Side-chain swaps in an antibody Fv modelled against Sm protein F

The target is eukaryotic Sm protein F: MSFVPVNPKPFLQELIGKPALVRLKWGQEYQGTLQSVDSYMNIQLLNAVEWVNGEKTGDLGEIFIRCNNVLWISEKVPEEPEKNE

Starting heavy (HC) and light (LC) variable domains, each numbered sequentially: VH: EVQLVESGGGLVQPDGSLRLSCAVSGYSISSGFLWNWIRQTPGKGLEWVASVFNSKYTYYNPSVKGRITISRDGSKNTFYLQMNSLRAEDTAVYYCAKIYGFFAGARFDVWGQGTLVTVSS VL: DIQLTQSPSSLSASVGDRVTITCRASKSLSEDGHNYLNWYQQKPGRAPKLLIYAADVLESGVPSRFSGSGSGTDFTLTISSLQPEDFATYYCQQLFSEAWTFGQGTKVEIK

This is the structural model for those sequences.
């Protein structure tokens, strides 16, 4: 069956070692290096920086994010211009 | 800024073949995004056709499986839609589009302007 | 396939009016508090443009007069004060499962 998968695990594993952005349900964003994705799709970031409402709010280092809190995750590509709001 | 530009559309005979191209600028096509083709007709509206994530993962709408192949060429920063055994129902405007993100927040965030494919009867 | 049915198919409204468009899915698009439903705007001769993702999250650069709500099978796009540039067709779209599908569209005309 050639359906688009709803489970992103294989795609996330291809992103290990790359810069990533993660947005939580509540609007916090984390930028860091994707270090691991476990079998429950919990996410480990290294050198993580927290952003809230476009403002840097902390350098958190190593963090673990439970998958049920994640709204989206994506590779952080350097060429994307910042947008107001 | 990411931009996607389609080319390769035109008039084609039934049972013919055509290859569409989507040139990507602003990002490497090797970036961790799904790269997609979507088509639009007055009768069927918008219809997802195919997706590719790196050279390893390809996905197709069941309605086109076996006739259509998505592929990519990193050296040209371009991905393609090869269409074979074309039918009148394949007449549409074909868009390429990028999905940003995974999980519930995934969305088609950037689209090309479209290229028209007409299959004459 | 998950079918998405929009209502109304078309409407006419004046500048300044509040406009509401609904999208009904044949199957729930909700899981673990997340909604797999996006909204797009398309003007004649142009590609669709993303407005709202995850049912209620406004895409960056989209005017705040656009908002989304809903869960399960019933979703709503609202334009709080219609502007002349909002004349367009609006589509809902699901990314939940199976082949990704779009609603049939709602055409909004300015009186």

Every structure and binding outcome described here is a computational prediction, not a measurement.

1. For the HC G105Y/LC Y53F variant, we'd expect binding far weaker than that of the starting design, our initial template. In the template, HC G105 in CDR-H3 hydrogen-bonds backbone to backbone with target strand residue L71, while framework residue LC Y53 packs against and hydrogen-bonds to target W72. The variant cannot be placed reliably. Crowding at the strand or loss of the hydroxyl could be responsible.

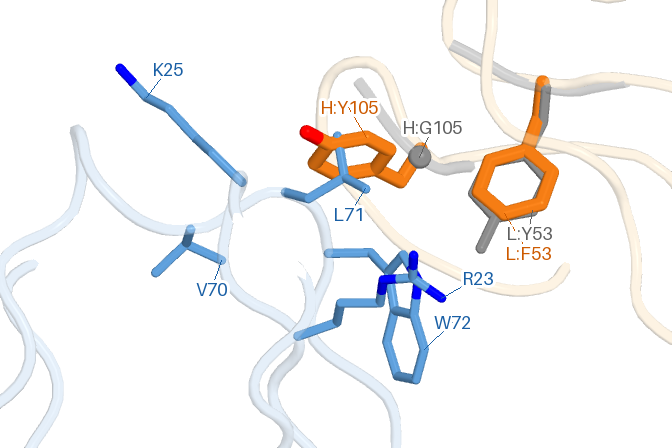
HC G105Y/LC Y53F overlaid on the template's pose near target L71 and W72, with old side chains gray, new ones orange and target residues blue. Throughout, dashed lines are the polar contacts of just the one model drawn; some don't hold up in repeat predictions, and the text doesn't count them.

2. As far as binding the target goes, HC Y27W/F53L is predicted to be detrimental. In CDR-H1, the tryptophan keeps the tyrosine's contact with target V77 and adds P78. In CDR-H2, the leucine touches helix residue F11 of the target but not E14, whereas the phenylalanine covers both. HC F33, Y57 and F103 also lose packing. Reduced coverage of the helix may outweigh the larger ring's reach.

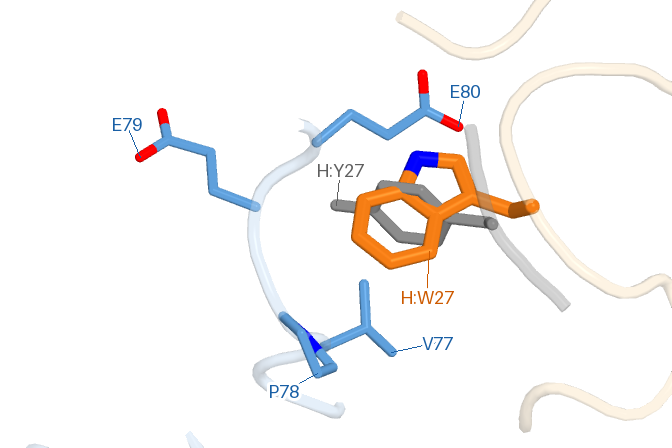
HC Y27W beside target V77, P78, E79 and E80.

3. Variant HC Y100R gives a large loss of predicted affinity. The CDR-H3 tyrosine lies against target strand residues W72 and S74, but with arginine no dependable binding arrangement emerges. This swap is made alone, suggesting that a flexible, charged side chain is a poor substitute for a neutral ring beside the target's indole.

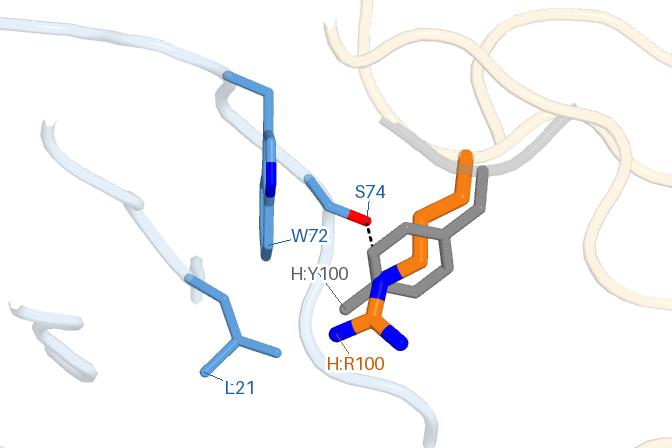
HC Y100R with target L21, W72 and S74.

4. Modelled affinity following HC G32K/LC E31Y turns out higher, and this design becomes the template. The CDR-H1 lysine retains the glycine's backbone hydrogen bond to target E75, packs against target E14, L15, K18 and E75, and forms a salt bridge with E14. In CDR-L1, tyrosine reaches target V6, where glutamate has no stable partner. HC Y59 leaves target P5. Both added charge pairing and added packing plausibly help, but their shares cannot be separated.

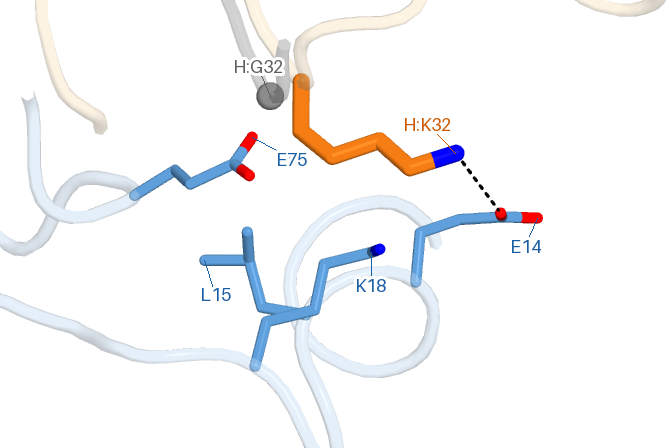
HC G32K among target E14, L15, K18 and E75.

5. Next is HC F53L/Y100M. This binder is predicted to bind more weakly than the template. Methionine preserves the tyrosine's contacts with target W72 and S74, while leucine again keeps target F11 and gives up E14. Both designs carrying F53L have fallen behind, which casts suspicion on it, although methionine may also fit the strand less well than a ring.

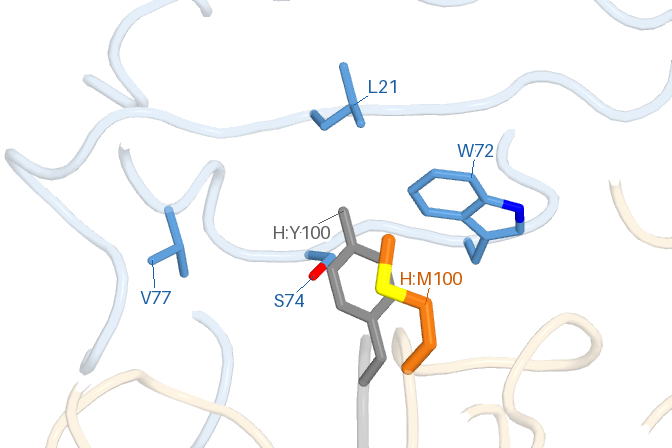
HC Y100M near target L21, W72, S74 and V77.

6. Predicted binding after HC Y100S/LC W100L is reduced. Serine makes no lasting contact where tyrosine covers target W72 and S74. In CDR-L3, leucine keeps the tryptophan's contact with target F3 but loses P5. Several HC residues pick up target V4, while HC K32 leaves target K18 and LC H34 loses its hydrogen bond to target N68. Shrinking either aromatic side chain could account for the decline.

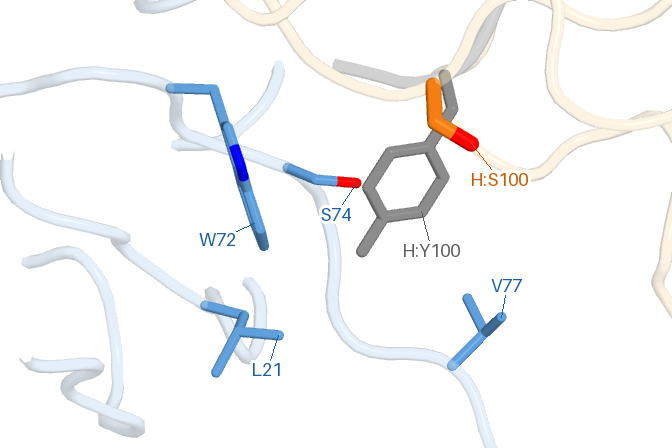
HC Y100S near target L21, W72, S74 and V77.

7. For the LC V57Y variant, we'd expect binding on par with the template's. The CDR-L2 valine only grazes target R23 and L71. Tyrosine packs against L71 and hydrogen-bonds to the backbone of target K25, but LC H34 loses its bond to the backbone of target V70. The changes may cancel, and the valine stays.

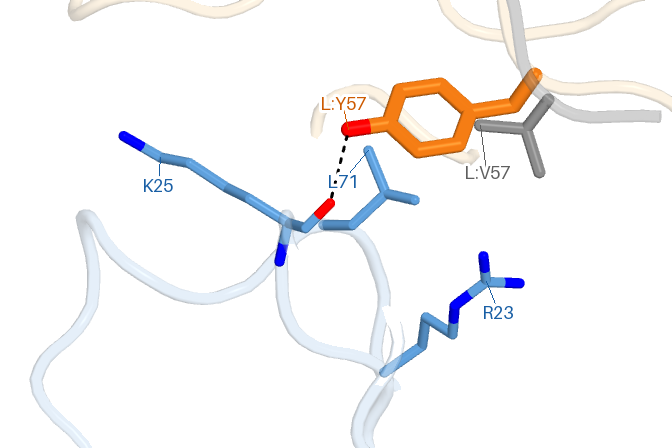
LC V57Y with target R23, K25 and L71.

8. In terms of predicted binding, LC H34F is beneficial, and it joins the template. The CDR-L1 histidine rests against target K25 and hydrogen-bonds to the backbones of target N68 and V70. Phenylalanine cannot form those bonds, but packs against K25, N68, V70 and L71. Elsewhere, HC W48 and LC E98 reach target F3, and HC F103 leaves target C67. Broad nonpolar contact seems to serve this patch better than hydrogen bonds that must compete with water.

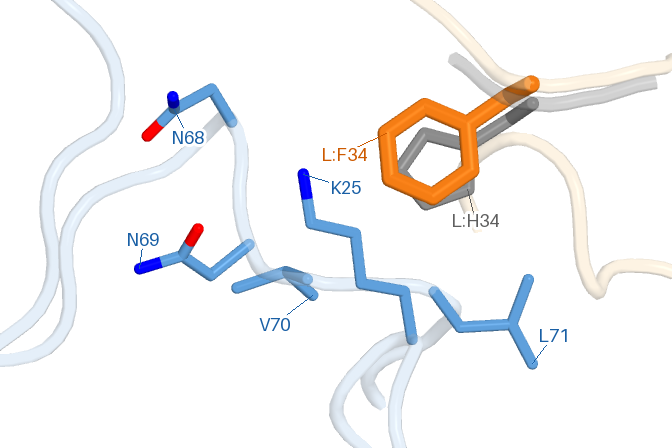
LC H34F against target K25, N68, N69, V70 and L71.

9. Variant HC T58I/Y100F gives a gain in predicted affinity and becomes the template. Neither threonine nor isoleucine at CDR-H2 position 58 contacts the target persistently, and phenylalanine meets target W72 and S74 just as tyrosine does. HC L34 gains target F3 and LC Y31 regains target V6, while HC W48 and LC E98 leave F3 and HC N54 loses a hydrogen bond to target E14. These contacts do not clearly explain the gain, although the tyrosine's hydroxyl appears dispensable.

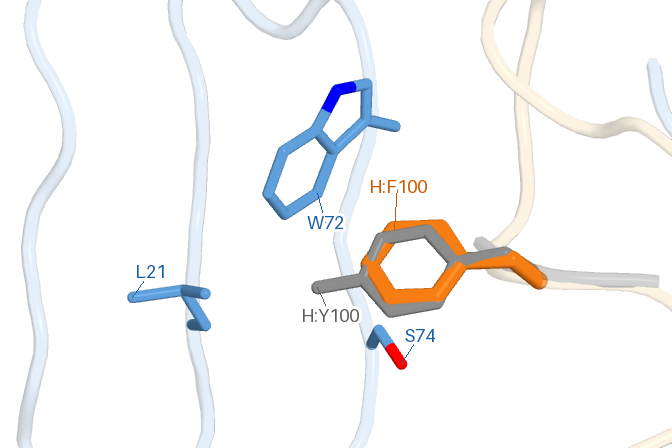
HC Y100F with target L21, W72 and S74.

10. Computed affinity following HC I29V is essentially unchanged, and the template stands. Neither side chain at this CDR-H1 position engages the target. HC L34 shifts from target F3 to F11, HC F103 loses a backbone hydrogen bond to target P5, and LC Y31 leaves target V6. These contacts with the target's N-terminal segment apparently can vary at little cost.

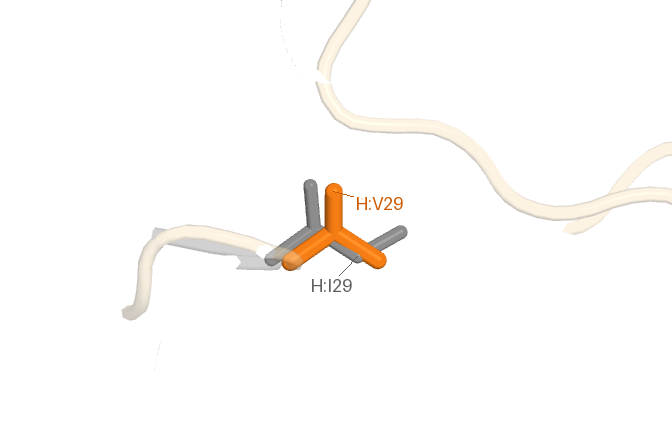
HC I29V, with no target residue near enough to draw.

11. The following design carries HC N54S. It is predicted to bind about as strongly as the template and is not retained. Asparagine and serine both merely brush target E14 from CDR-H2. HC Y59 loses target S2 and F3, and HC F103 loses its bond to target P5. Either small polar residue seems adequate at this marginal position.

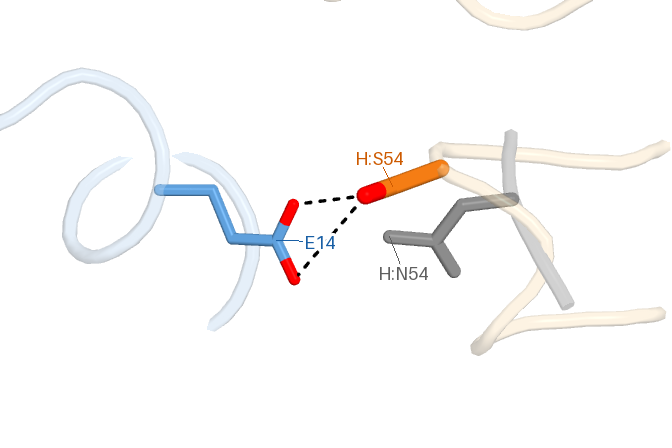
HC N54S beside target E14.

12. After HC F53I, binding is reduced in the model. Like leucine, isoleucine touches target F11 but lacks the phenylalanine's contact with E14. HC Y57 picks up E14 and LC F96 reaches target F3, but HC K32, L34 and Y59 all lose packing. This isolated swap supports the inference that spanning the helix face takes a broad ring, and that hydrophobicity alone is insufficient.

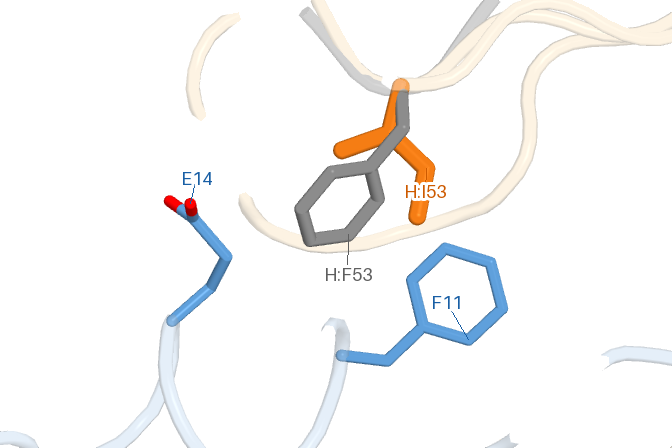
HC F53I with target F11 and E14.

13. For the HC G101Y variant, we'd expect much weaker binding than the template's. The CDR-H3 glycine makes only glancing contact with target I73 and S74. Tyrosine packs against target W72 and S74, and HC F53 and F103 gain contacts too. However, HC K32 loses both its packing and its backbone hydrogen bond with target E75, and HC F33 leaves target V77. The added bulk probably displaces CDR-H1 from the target, or the loop may need glycine's flexibility.

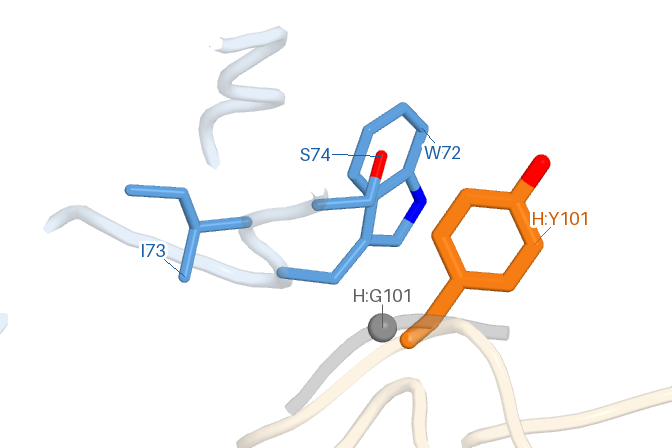
HC G101Y near target W72, I73 and S74.

14. As far as target binding goes, HC S31L/L34F is predicted to be neutral, and neither swap is kept. In CDR-H1, leucine at 31 packs against target E75 and V77, which serine scarcely reaches. Phenylalanine at 34 holds target F3 and adds F11. Meanwhile, HC F103 loses its bond to target P5 and LC Y31 leaves target V6. There seems to be room for larger residues, without net benefit.

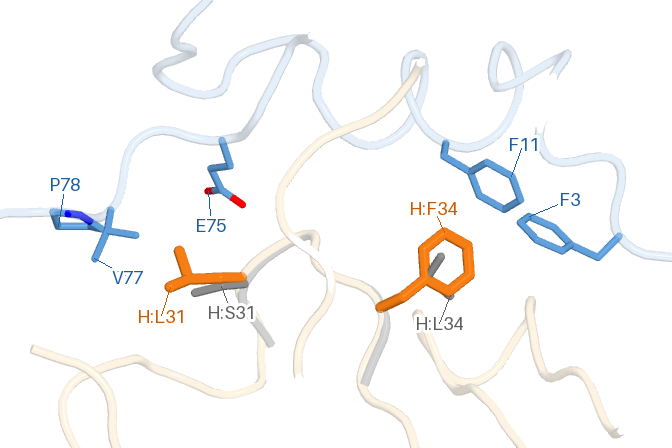
HC S31L/L34F with target F3, F11, E75, V77 and P78.

15. Variant LC F34L roughly matches the template in predicted affinity, and the phenylalanine stays. Leucine keeps target K25 and L71 but relinquishes N68 and V70. Nearby LC D32 may compensate by packing against target N68 and forming a backbone hydrogen bond with target K25. Taken with design 8, this suggests that nonpolar character matters more than aromaticity here.

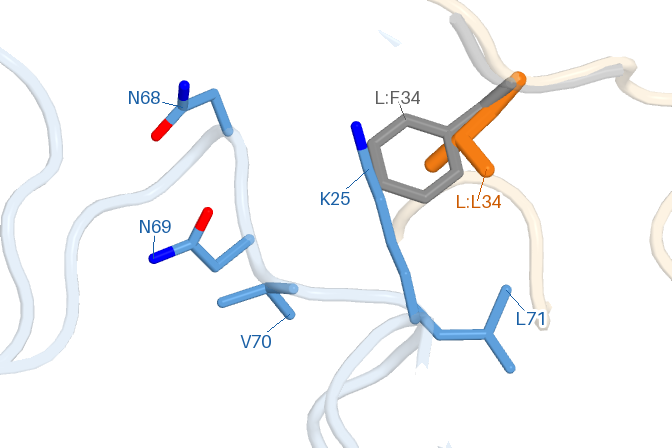
LC F34L against target K25, N68, N69, V70 and L71.

16. Predicted affinity following HC F102W/G105R turns out far lower. In the template's CDR-H3, F102 packs against target P8, F11 and I73, and the backbones of F102 and G105 hydrogen-bond to those of target I73 and L71, respectively. The variant yields no trustworthy complex. Either enlargement could disrupt this close pairing. Both designs that replace G105 fare very poorly, but each includes another swap.

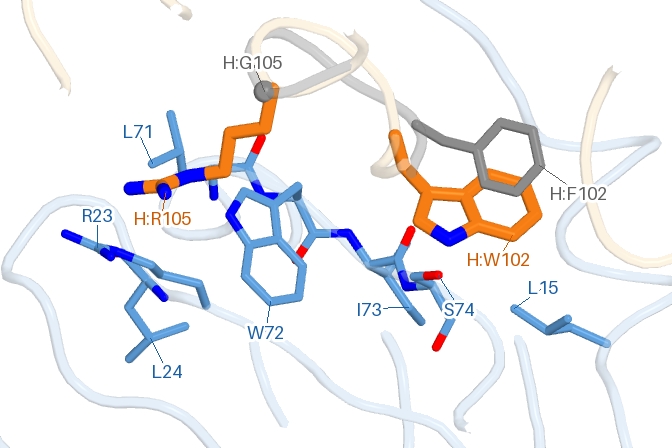
HC F102W/G105R overlaid on the template's pose near target L15, R23, L71, W72 and I73.

17. Here the swaps are HC S31R/Y59M. This binder is expected to bind about as well as the template, which remains in place. Arginine goes well beyond serine's faint contacts, forming salt bridges with target E75 and E82 and packing against target V77 and P78. In CDR-H2, methionine loses the tyrosine's hold on target S2, F3 and F11. Gain and loss may balance, or both may be minor.

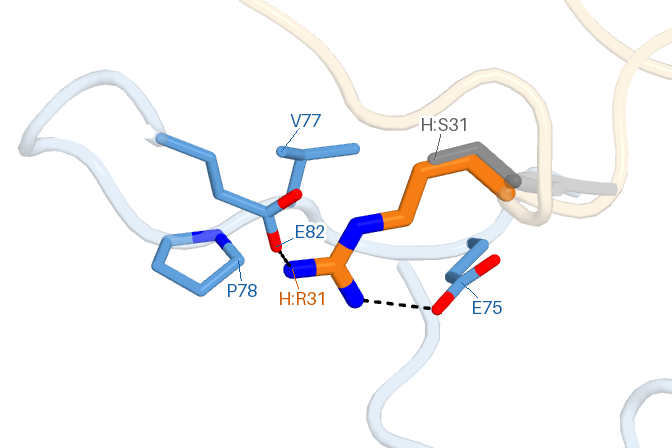
HC S31R with target E75, V77, P78 and E82.

18. Predicted binding after LC V57Y, now in the current template, is about the same, and the swap is not adopted. As in design 7, tyrosine replaces valine's light contact with target R23 and L71 by packing on L71 and a hydrogen bond to the K25 backbone. LC E98 gains target F3 and HC Y59 loses target S2. With no LC H34 bond left to sacrifice, the repeated tie suggests the new contacts simply add little.

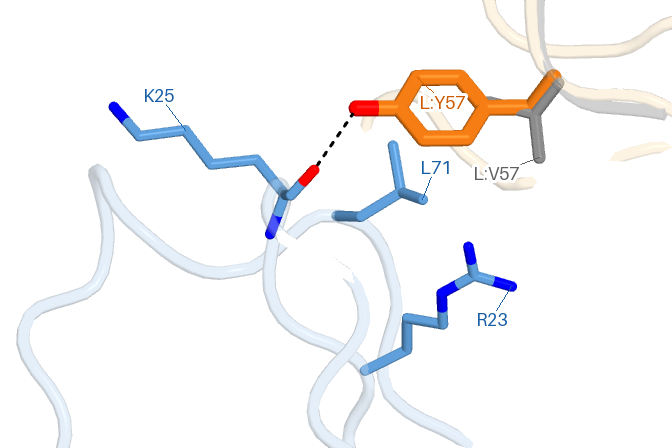
LC V57Y with target R23, K25 and L71 in the later template.

The best design overall is design 9, which carries HC G32K/T58I/Y100F and LC E31Y/H34F. It has a confidently modelled interface and is predicted to bind far better than the starting Fv.

Its sequence is: VH: EVQLVESGGGLVQPDGSLRLSCAVSGYSISSKFLWNWIRQTPGKGLEWVASVFNSKYIYYNPSVKGRITISRDGSKNTFYLQMNSLRAEDTAVYYCAKIFGFFAGARFDVWGQGTLVTVSS VL: DIQLTQSPSSLSASVGDRVTITCRASKSLSYDGFNYLNWYQQKPGRAPKLLIYAADVLESGVPSRFSGSGSGTDFTLTISSLQPEDFATYYCQQLFSEAWTFGQGTKVEIK

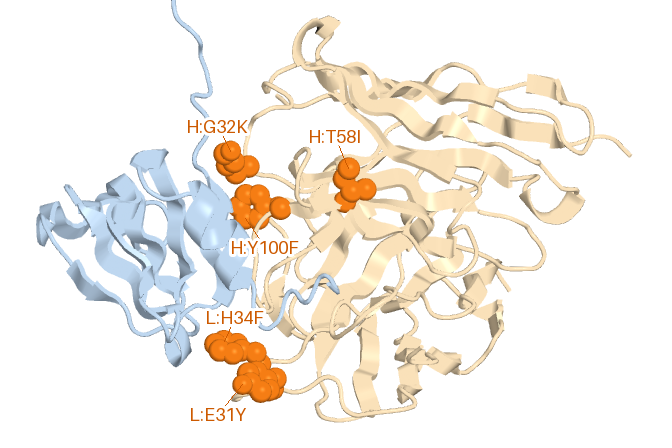
The whole final complex, with the target pale blue, the binder pale orange and side chains that differ from the start shown as orange spheres.

The predictions favor a binder that pairs its backbone with the target's strand at L71 and I73, here through HC F102, A104 and G105. The phenylalanines at HC 102 and 103 fill the hydrophobic surface formed by target P8, F11, L12, M41, V70 and I73. Glycine is preferred at HC 101 and is the safest choice at HC 105. Beside target W72, the favored arrangement is a neutral aromatic ring at HC 100, with LC Y53 supplying packing and a hydrogen bond.

Around this core, the models favor phenylalanine at HC 53 across target F11 and E14, and phenylalanine or leucine at LC 34 against target K25 and L71. Lysine at HC 32, pairing with target E14, and tyrosine at LC 31, against target V6, are favored together. LC W100 is best left against target F3 and P5, although it is never varied alone.

The predictions argue against arginine at HC 100, branched aliphatic residues at HC 53, and added bulk where CDR-H3 meets the strand. Extra contacts from HC 31, HC 34 or LC 57 bring no clear predicted gain in the designs tried.